# Shaping a minibinder against NrdR

Our target was the transcriptional repressor NrdR from Nocardia farcinica: MHCPYCRHPDSRVVDSREAEEGAAIRRRRSCPNCGRRFTTVETAILSVVKRSGVTEPFSREKVIRGVRRACQGREVDDDALNLLAQQVEDAVRAKGSPEVPSHEVGLAILGPLRDLDEVAYLRFASVYRSFTSAEDFEREISEMRAARARAGATAD

Our starting design was a 90-residue minibinder: SMEVELLSWEPFEEIDEYGNPVRVLRVRIRADGTEYVFVAKLDDDFDAPPDKNPLEVFISIDGGEERYMTDEDFLFFLETLEIIAAQNEQ

This is the structural model for those sequences.
């Protein structure tokens, strides 16, 4: 691996550790030419196919940014957002494909979002599911009625 | 009990001001003689600028100006959908 500072074509690994509960390998590297140290992270490739047809790498940062905005400035713990993004990535990777449509990333957000911010969850889930099909209108309504009934029963 | 009539359910796509496709759902209803239009715009790709909500929801009443939905507006929207669903079970 090239040194990012002097472009020497090689670097020595001086330490390796698992990160993200085994999903990544974090390596500390030393350049034999300039002596500087730097860190690299190795992960399996996962790509998202956008609605435009463009493919891009999966990004936890993008998920965090979108969810923070969906919470509309309500106080949200950064550690909770990082955990949510990890849960989303795990769910998407569990599908077994190296490429996933962007709407499947959105669906994977729903579960963790419910735990994070119930108001944001209700807005996102209700509208997002309504986009899936006009033929599913009756099913979406029935599911919302069932969810309200469970919430009301719990509050009593 | 509130009388609710579903007038239209229109899913479509549009291109936002940044050139990105967004999904739009426009729902028009009449409740107790008042016409409501609900519009939801979803950026599935999360490509919007950092300061923009990927899910924007709007309401207009009796042809009035479109505005962002409050939480109360959103709960009202859900209530209207429940009523429409109950009517269709009959």
């Amino acid at each position: 691996m090239h040194c990012p500072y002097c472009r020497h074509p090689d670097s020595r690994v001086v330490d390796s550790r698992e990160a993200e509960e085994g999903a990544a390998i974090r390596r500390r590297r030393s350049c034999p030419n300039c002596g500087r140290r730097f860190t690299t992270v190795e992960t399996a490739i996962l790509s998202v196919v956008k609605r435009s047809g463009v493919t891009e790498p999966f990004s936890r940062e993008k998920v965090i940014r979108g969810v923070r905005r969906a919470c509309q400035g309500r106080e949200v713990d950064d550690d909770a957002l990082n955990l949510l993004a990890q849960q989303v990535e795990d769910a998407v990777r569990a599908k077994g494909s190296p490429e996933v449509p962007s709407h499947e990333v959105g669906l994977a957000i729903l579960g963790p979002l419910r735990d994070l911010d119930e108001v944001a969850y209700l807005r996102f889930a209700s509208v997002y599911r309504s986009f899936t099909s006009a033929e599913d209108f009756e099913r979406e309504i029935s599911e919302m009625r069932a969810a309200r009934a469970r919430a009301g029963a719990t509050a009593d | 009990s509130m009388e609710v009539e579903l007038l239209s359910w229109e899913p479509f796509e549009e291109i936002d001001e940044y050139g990105n496709p967004v999904r739009v759902l426009r729902v028009r209803i009449r409740a107790d003689g008042t016409e409501y239009v609900f519009v939801a715009k979803l950026d599935d790709d999360f490509d919007a600028p950092p300061d923009k909500n990927p899910l924007e929801v709007f309401i207009s009443i009796d042809g009035g100006e479109e505005r962002y939905m409050t939480d109360e507006d959103f709960l009202f929207f859900l209530e209207t959908l429940e009523i429409i669903a109950a009517q269709n079970e009959q």

The site on NrdR was mostly helical. It offered a positively charged stretch, including K50, R51, K62, R65 and R69, and a largely hydrophobic surface around F124, V127, Y128, F131 and F137. The binder faced it with several strands, a long loop and a helix.

Every structure and outcome we will discuss was computed from models of the interface, and none was measured. In each round, we compare a variant with the parent, the best design up to that point.

## 1. Positions 52, 69 and 75

We began with three swaps in the binder: K to W at position 52, M to Q at position 69, and L to E at position 75. Among the loop residues, K52 grazed target R69, and M69 hydrogen-bonded through its backbone to target R123. On the helix, L75 brushed target R148.

Predicted affinity improved over the start, and this variant became the parent. W52 made a backbone hydrogen bond to target R69, while Q69 and E75 touched little or nothing. The whole binder shifted, bringing its W9 against target F131 and T132. That reseating may have helped, but we cannot credit any one swap.

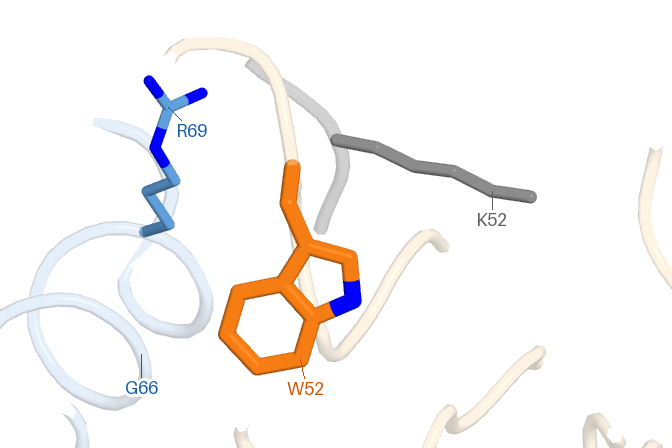
K to W at position 52, with the old side chain in gray, the new one in orange, and target G66 and R69 in blue. In every panel, a dashed line is a polar contact in that particular model; the text follows the consensus of the predictions, so the two can differ.

## 2. Position 11

Next came P to V at position 11, in the first strand, where the proline only skimmed target F131.

The valine variant kept about the same predicted affinity, and the parent stayed. Valine made glancing contact with target S130, F131 and T132, so probably neither side chain contributed much.

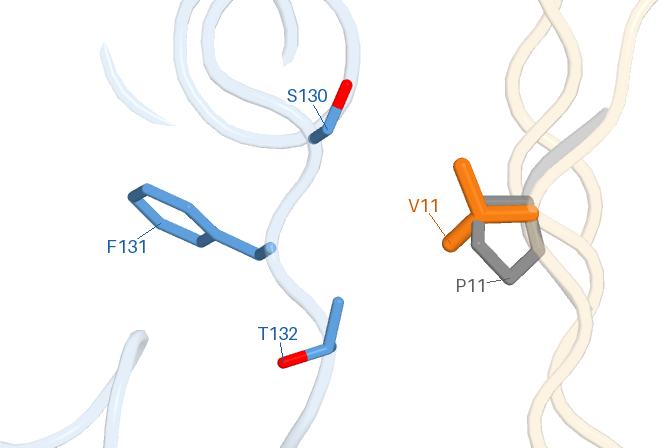
P to V at position 11, beside target S130, F131 and T132.

## 3. Position 71

On the binder's helix, the swap was D to L at position 71. The aspartate had formed a salt bridge with target R74.

Modeling suggested that the binder lost a great deal of affinity, and the swap was dropped. Leucine rested against target R74 but could not pair with its charge. The likely cost was that salt bridge, with nothing in this variant making up for it.

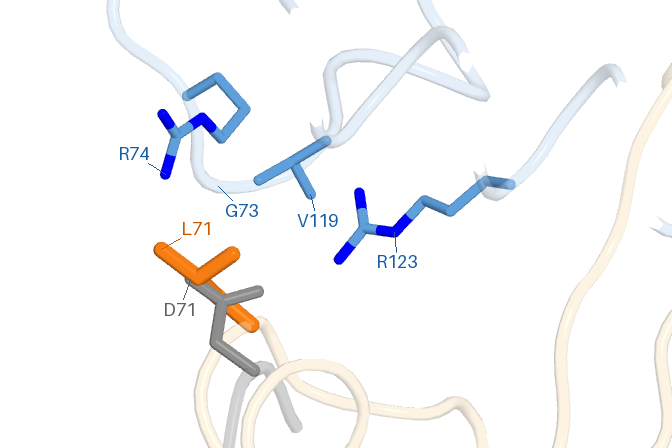
D to L at position 71, among target G73, R74, V119 and R123.

## 4. Position 9

Back on the first strand, we had W to F at position 9. The tryptophan lay along target F131, T132, S133, A134 and F137, and hydrogen-bonded to the backbone of F131.

Predicted affinity fell far below that of the parent, which we kept. The variant could not be placed reliably, so we had no new contacts to inspect. Phenylalanine is aromatic too, but it is smaller and lacks the ring NH that donates a hydrogen bond. Either difference could have mattered.

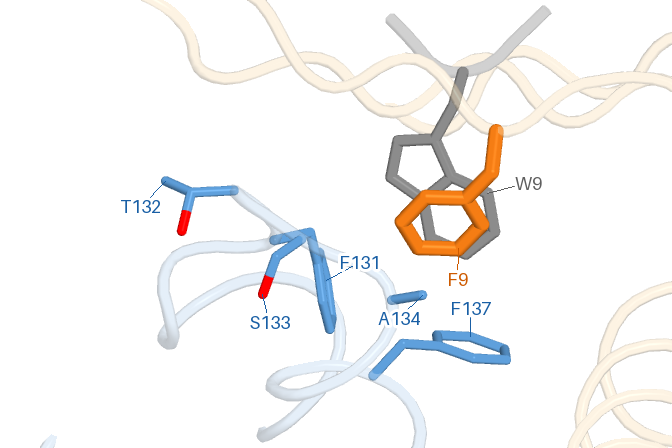
W to F at position 9, with target F131, T132, S133, A134 and F137.

## 5. Position 56

This round changed E to S at position 56, in the fourth strand, where the glutamate just reached target Q72.

The serine variant roughly held its predicted affinity and was not carried forward. Serine found no lasting partner, and some contacts rearranged elsewhere. Presumably the glutamate had been doing little in this parent.

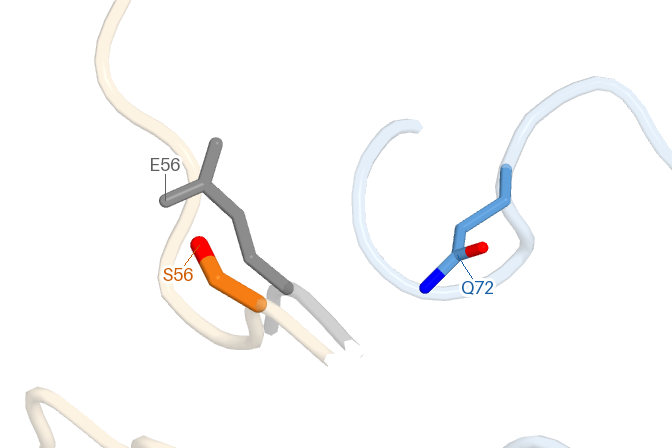
E to S at position 56, near target Q72.

## 6. Positions 71, 82 and 89

Three helix swaps came together: D to L at position 71, E to L at position 82, and E to R at position 89. D71 had its salt bridge to target R74, E82 sat against the like-charged target E138, and E89 had no steady partner.

Modeling suggested that the binder retained its affinity, and the parent stood. L71 met target V119, L82 lay against target E138, and R89 formed a salt bridge with that same glutamate. Remember that the swap at 71 had been very costly alone. Better charge matching around target E138 may have compensated, though we cannot separate the other two swaps.

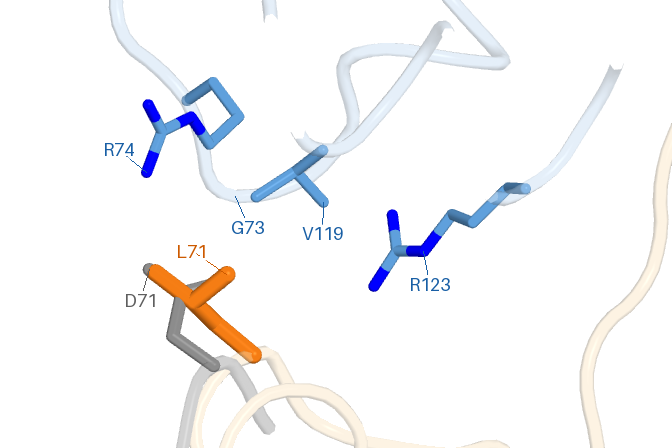
D to L at position 71, with target G73, R74, V119 and R123.

## 7. Position 85

Late in the helix came A to S at position 85. The alanine had rested against target E135.

Predicted affinity stayed level with the parent, which remained in place. Serine lightly touched target A134, E135 and E138. It is nearly as small as alanine, which probably made it easy to accommodate.

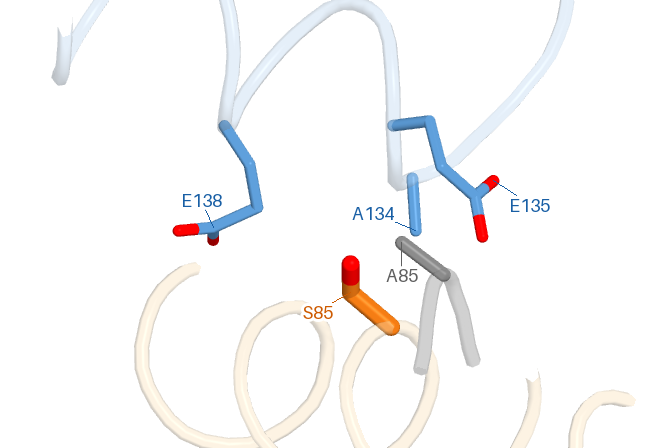
A to S at position 85, facing target A134, E135 and E138.

## 8. Positions 9, 44 and 57

Here we had W to E at position 9, D to Q at position 44, and V to N at position 57. W9 had covered the target patch around F131 and F137. The loop residue D44 paired with target R51 and touched Y128, while V57, in the fourth strand, contacted target R123.

This variant lost much of its predicted affinity and was set aside. No trustworthy binding arrangement emerged. After round 4, we might suspect the missing tryptophan, but either of the other swaps could have contributed.

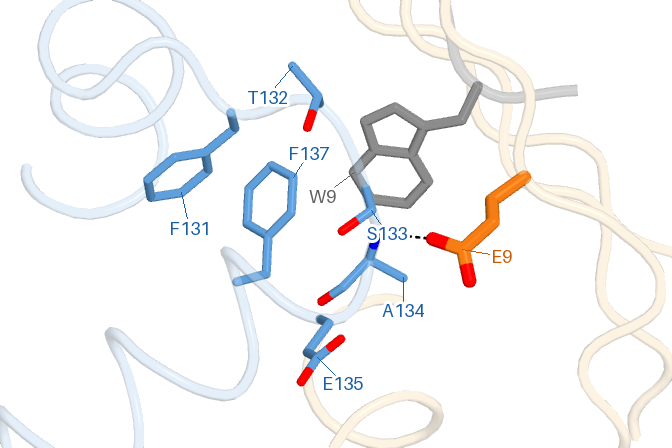
W to E at position 9, with target F131, T132, S133, A134, E135 and F137.

## 9. Positions 9, 25 and 88

The next set was W to I at position 9, L to K at position 25, and N to P at position 88. W9 lay on its usual patch, L25 reached from the second strand to target S126 and F137, and N88 hydrogen-bonded to target E135.

Modeling suggested a large loss of affinity, so the parent stayed. The binder's placement was again uncertain. The swaps removed a broad ring, put a charge beside a hydrophobic surface, and introduced proline into a helix. Any of these might have hurt.

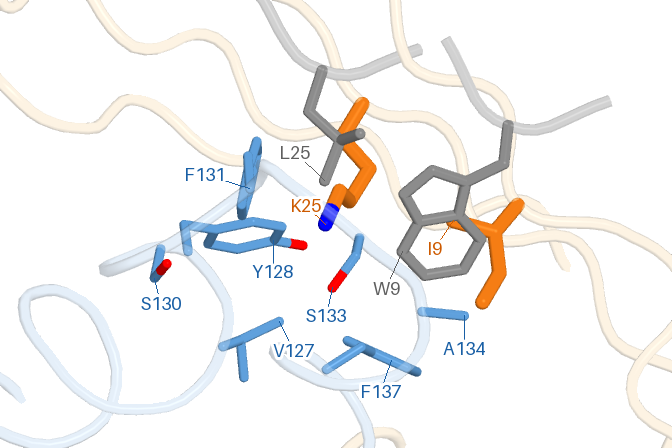
W to I at position 9 and L to K at position 25, with target residues including V127, Y128, F131 and F137.

## 10. Position 74

Then came F to D at position 74. This helix phenylalanine had nestled against target V119, L122 and R123.

Predicted affinity dropped steeply from the parent, and the swap was discarded. The model gave no dependable pose. You might expect aspartate to suit a nearby arginine, but this spot seemed to need hydrophobic bulk, which arginine's long carbon chain can also lie against.

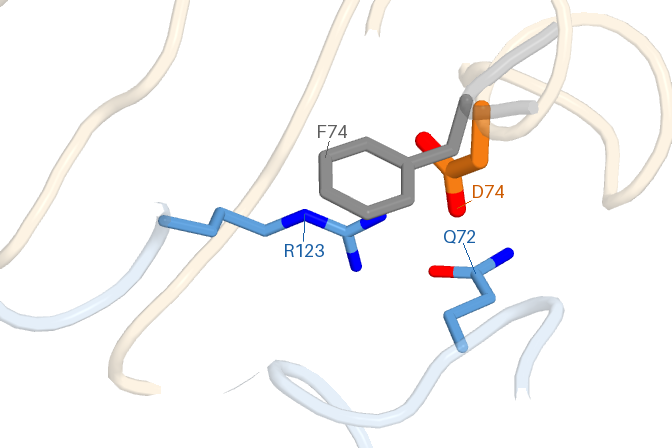
F to D at position 74, with the old binder laid onto the new pose near target Q72 and R123.

## 11. Position 44

In the long loop, the swap was D to L at position 44. The aspartate had a salt bridge to target R51 and leaned on Y128.

The leucine variant gained predicted affinity and became the parent. L44 lay against both target residues. Elsewhere, binder D45 gained a hydrogen bond to target S102, and binder D71 a salt bridge to target R123. Nonpolar contact with the tyrosine ring and arginine chain, along with those adjustments, apparently outweighed the lost charge pair.

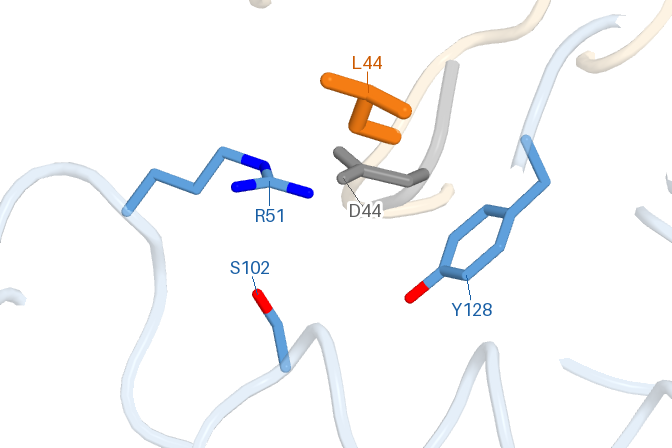
D to L at position 44, among target R51, S102 and Y128.

## 12. Position 25

This round changed L to T at position 25, where the leucine contacted target S126 and F137.

Modeling suggested that affinity was about unchanged, and the parent kept its leucine. The shorter threonine only brushed target S126, V127 and F131. New contacts, including a hydrogen bond from binder R23 to target S130, may have offset the looser fit.

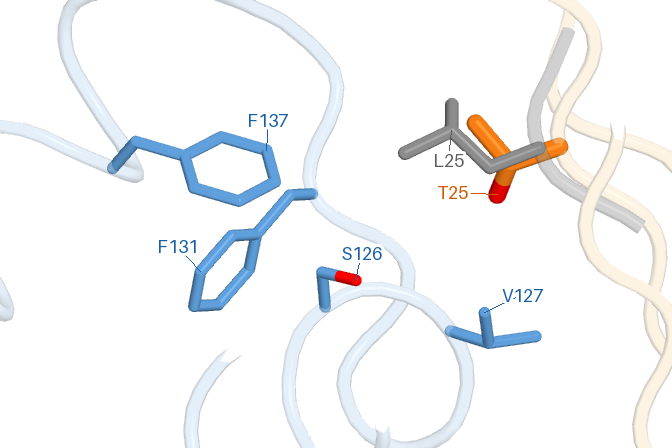
L to T at position 25, with target S126, V127, F131 and F137.

## 13. Position 57

On the fourth strand, we had V to M at position 57. In this parent, the valine made no consistent contact with the target.

Predicted affinity improved greatly, giving us a new parent. Methionine settled against target R69 and R123, and the backbone of binder P49 and W52 gained hydrogen bonds to target R65. The longer, flexible side chain probably spanned a gap that valine could not fill.

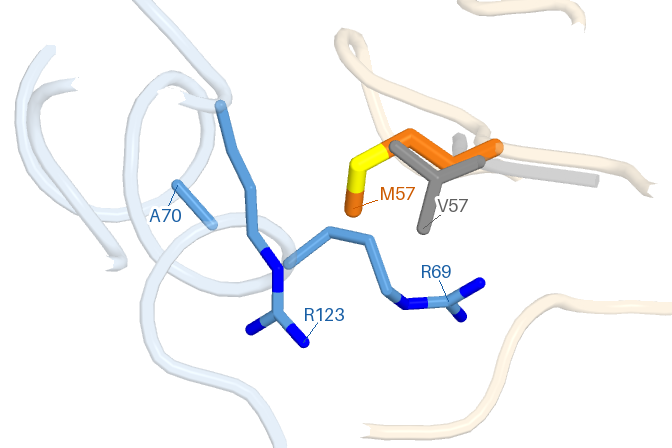
V to M at position 57, beside target R69, A70 and R123.

## 14. Positions 49, 71 and 85

These swaps were P to W at position 49, D to Y at position 71, and A to K at position 85. In the loop, P49 had its backbone bond to target R65. D71 touched target G73 and paired with R74 and R123, while A85 sat against target A134, E135 and E138.

The variant lost predicted affinity heavily and went no further. W49 merely grazed target R65. Y71 contacted target G73, R74 and V119, trading the salt bridges for a hydrogen bond to R74, and K85 kept only target E138. Lost charge pairing or added bulk could explain this, but no swap was isolated.

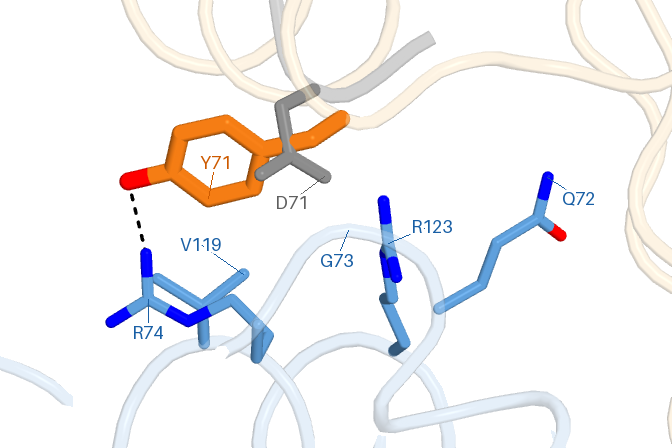
D to Y at position 71, with target Q72, G73, R74, V119 and R123.

## 15. Position 44

We returned to the loop with L to Q at position 44. The leucine lay against target R51 and Y128, and its backbone hydrogen-bonded to R51.

Modeling suggested a sharp loss of affinity, so leucine stayed. Glutamine touched and hydrogen-bonded to target R51 but gave up Y128. With round 11, this suggested that nonpolar contact mattered more here than a polar partner for the arginine.

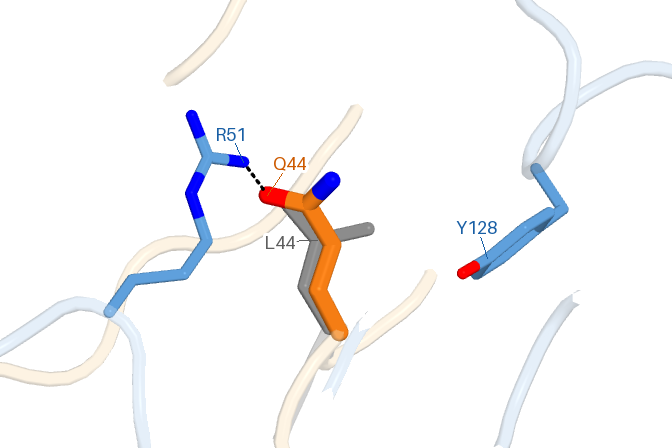
L to Q at position 44, next to target R51 and Y128.

## 16. Position 21

In the second strand, the swap was P to L at position 21. The proline had rested on target R51.

Predicted affinity remained close to that of the parent, which was kept. Leucine scarcely reached target R51, suggesting that this contact carried little weight.

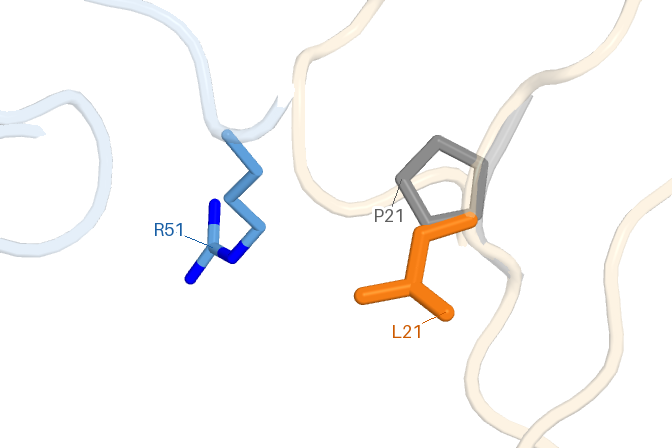
P to L at position 21, near target R51.

## What NrdR asked of a binder

The best design overall came from round 13: SMEVELLSWEPFEEIDEYGNPVRVLRVRIRADGTEYVFVAKLDLDFDAPPDWNPLEMFISIDGGEERYQTDEDFEFFLETLEIIAAQNEQ

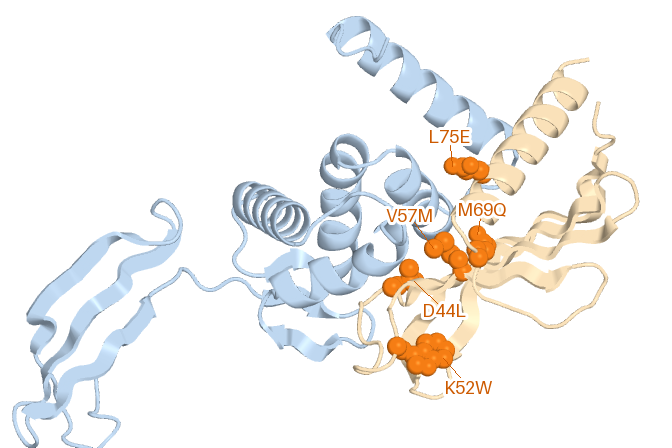
The whole final complex, with the target in pale blue, the binder in pale orange, and side chains that differ from the start as orange spheres.

This design carried W52, Q69 and E75 as a group, plus L44 and M57, and its predicted affinity was far better than the start's.

So what did the predictions favor? First, they favored hydrophobic side chains of the right reach: tryptophan at 9 along the target's F131 loop, phenylalanine at 74 against target V119, L122 and R123, leucine at 44 against target R51 and Y128, and methionine at 57 against target R69 and R123. Notice how often the target's arginines served as packing surfaces.

Second, they favored negative charge in particular places. Aspartate at 71 paired with target R74 and R123, and its replacement was tolerated only alongside the swaps at 82 and 89. Binder D45 and D47 also formed salt bridges, flanking a well-packed F46, though those three were never varied.

Binder positions 11, 21, 25, 56 and 85 each accepted a single swap with little predicted effect. What the predictions argued against was replacing W9, even with another aromatic residue, putting aspartate at 74, removing the charge at 71 without compensation, or choosing a polar residue at 44 simply because an arginine lay nearby.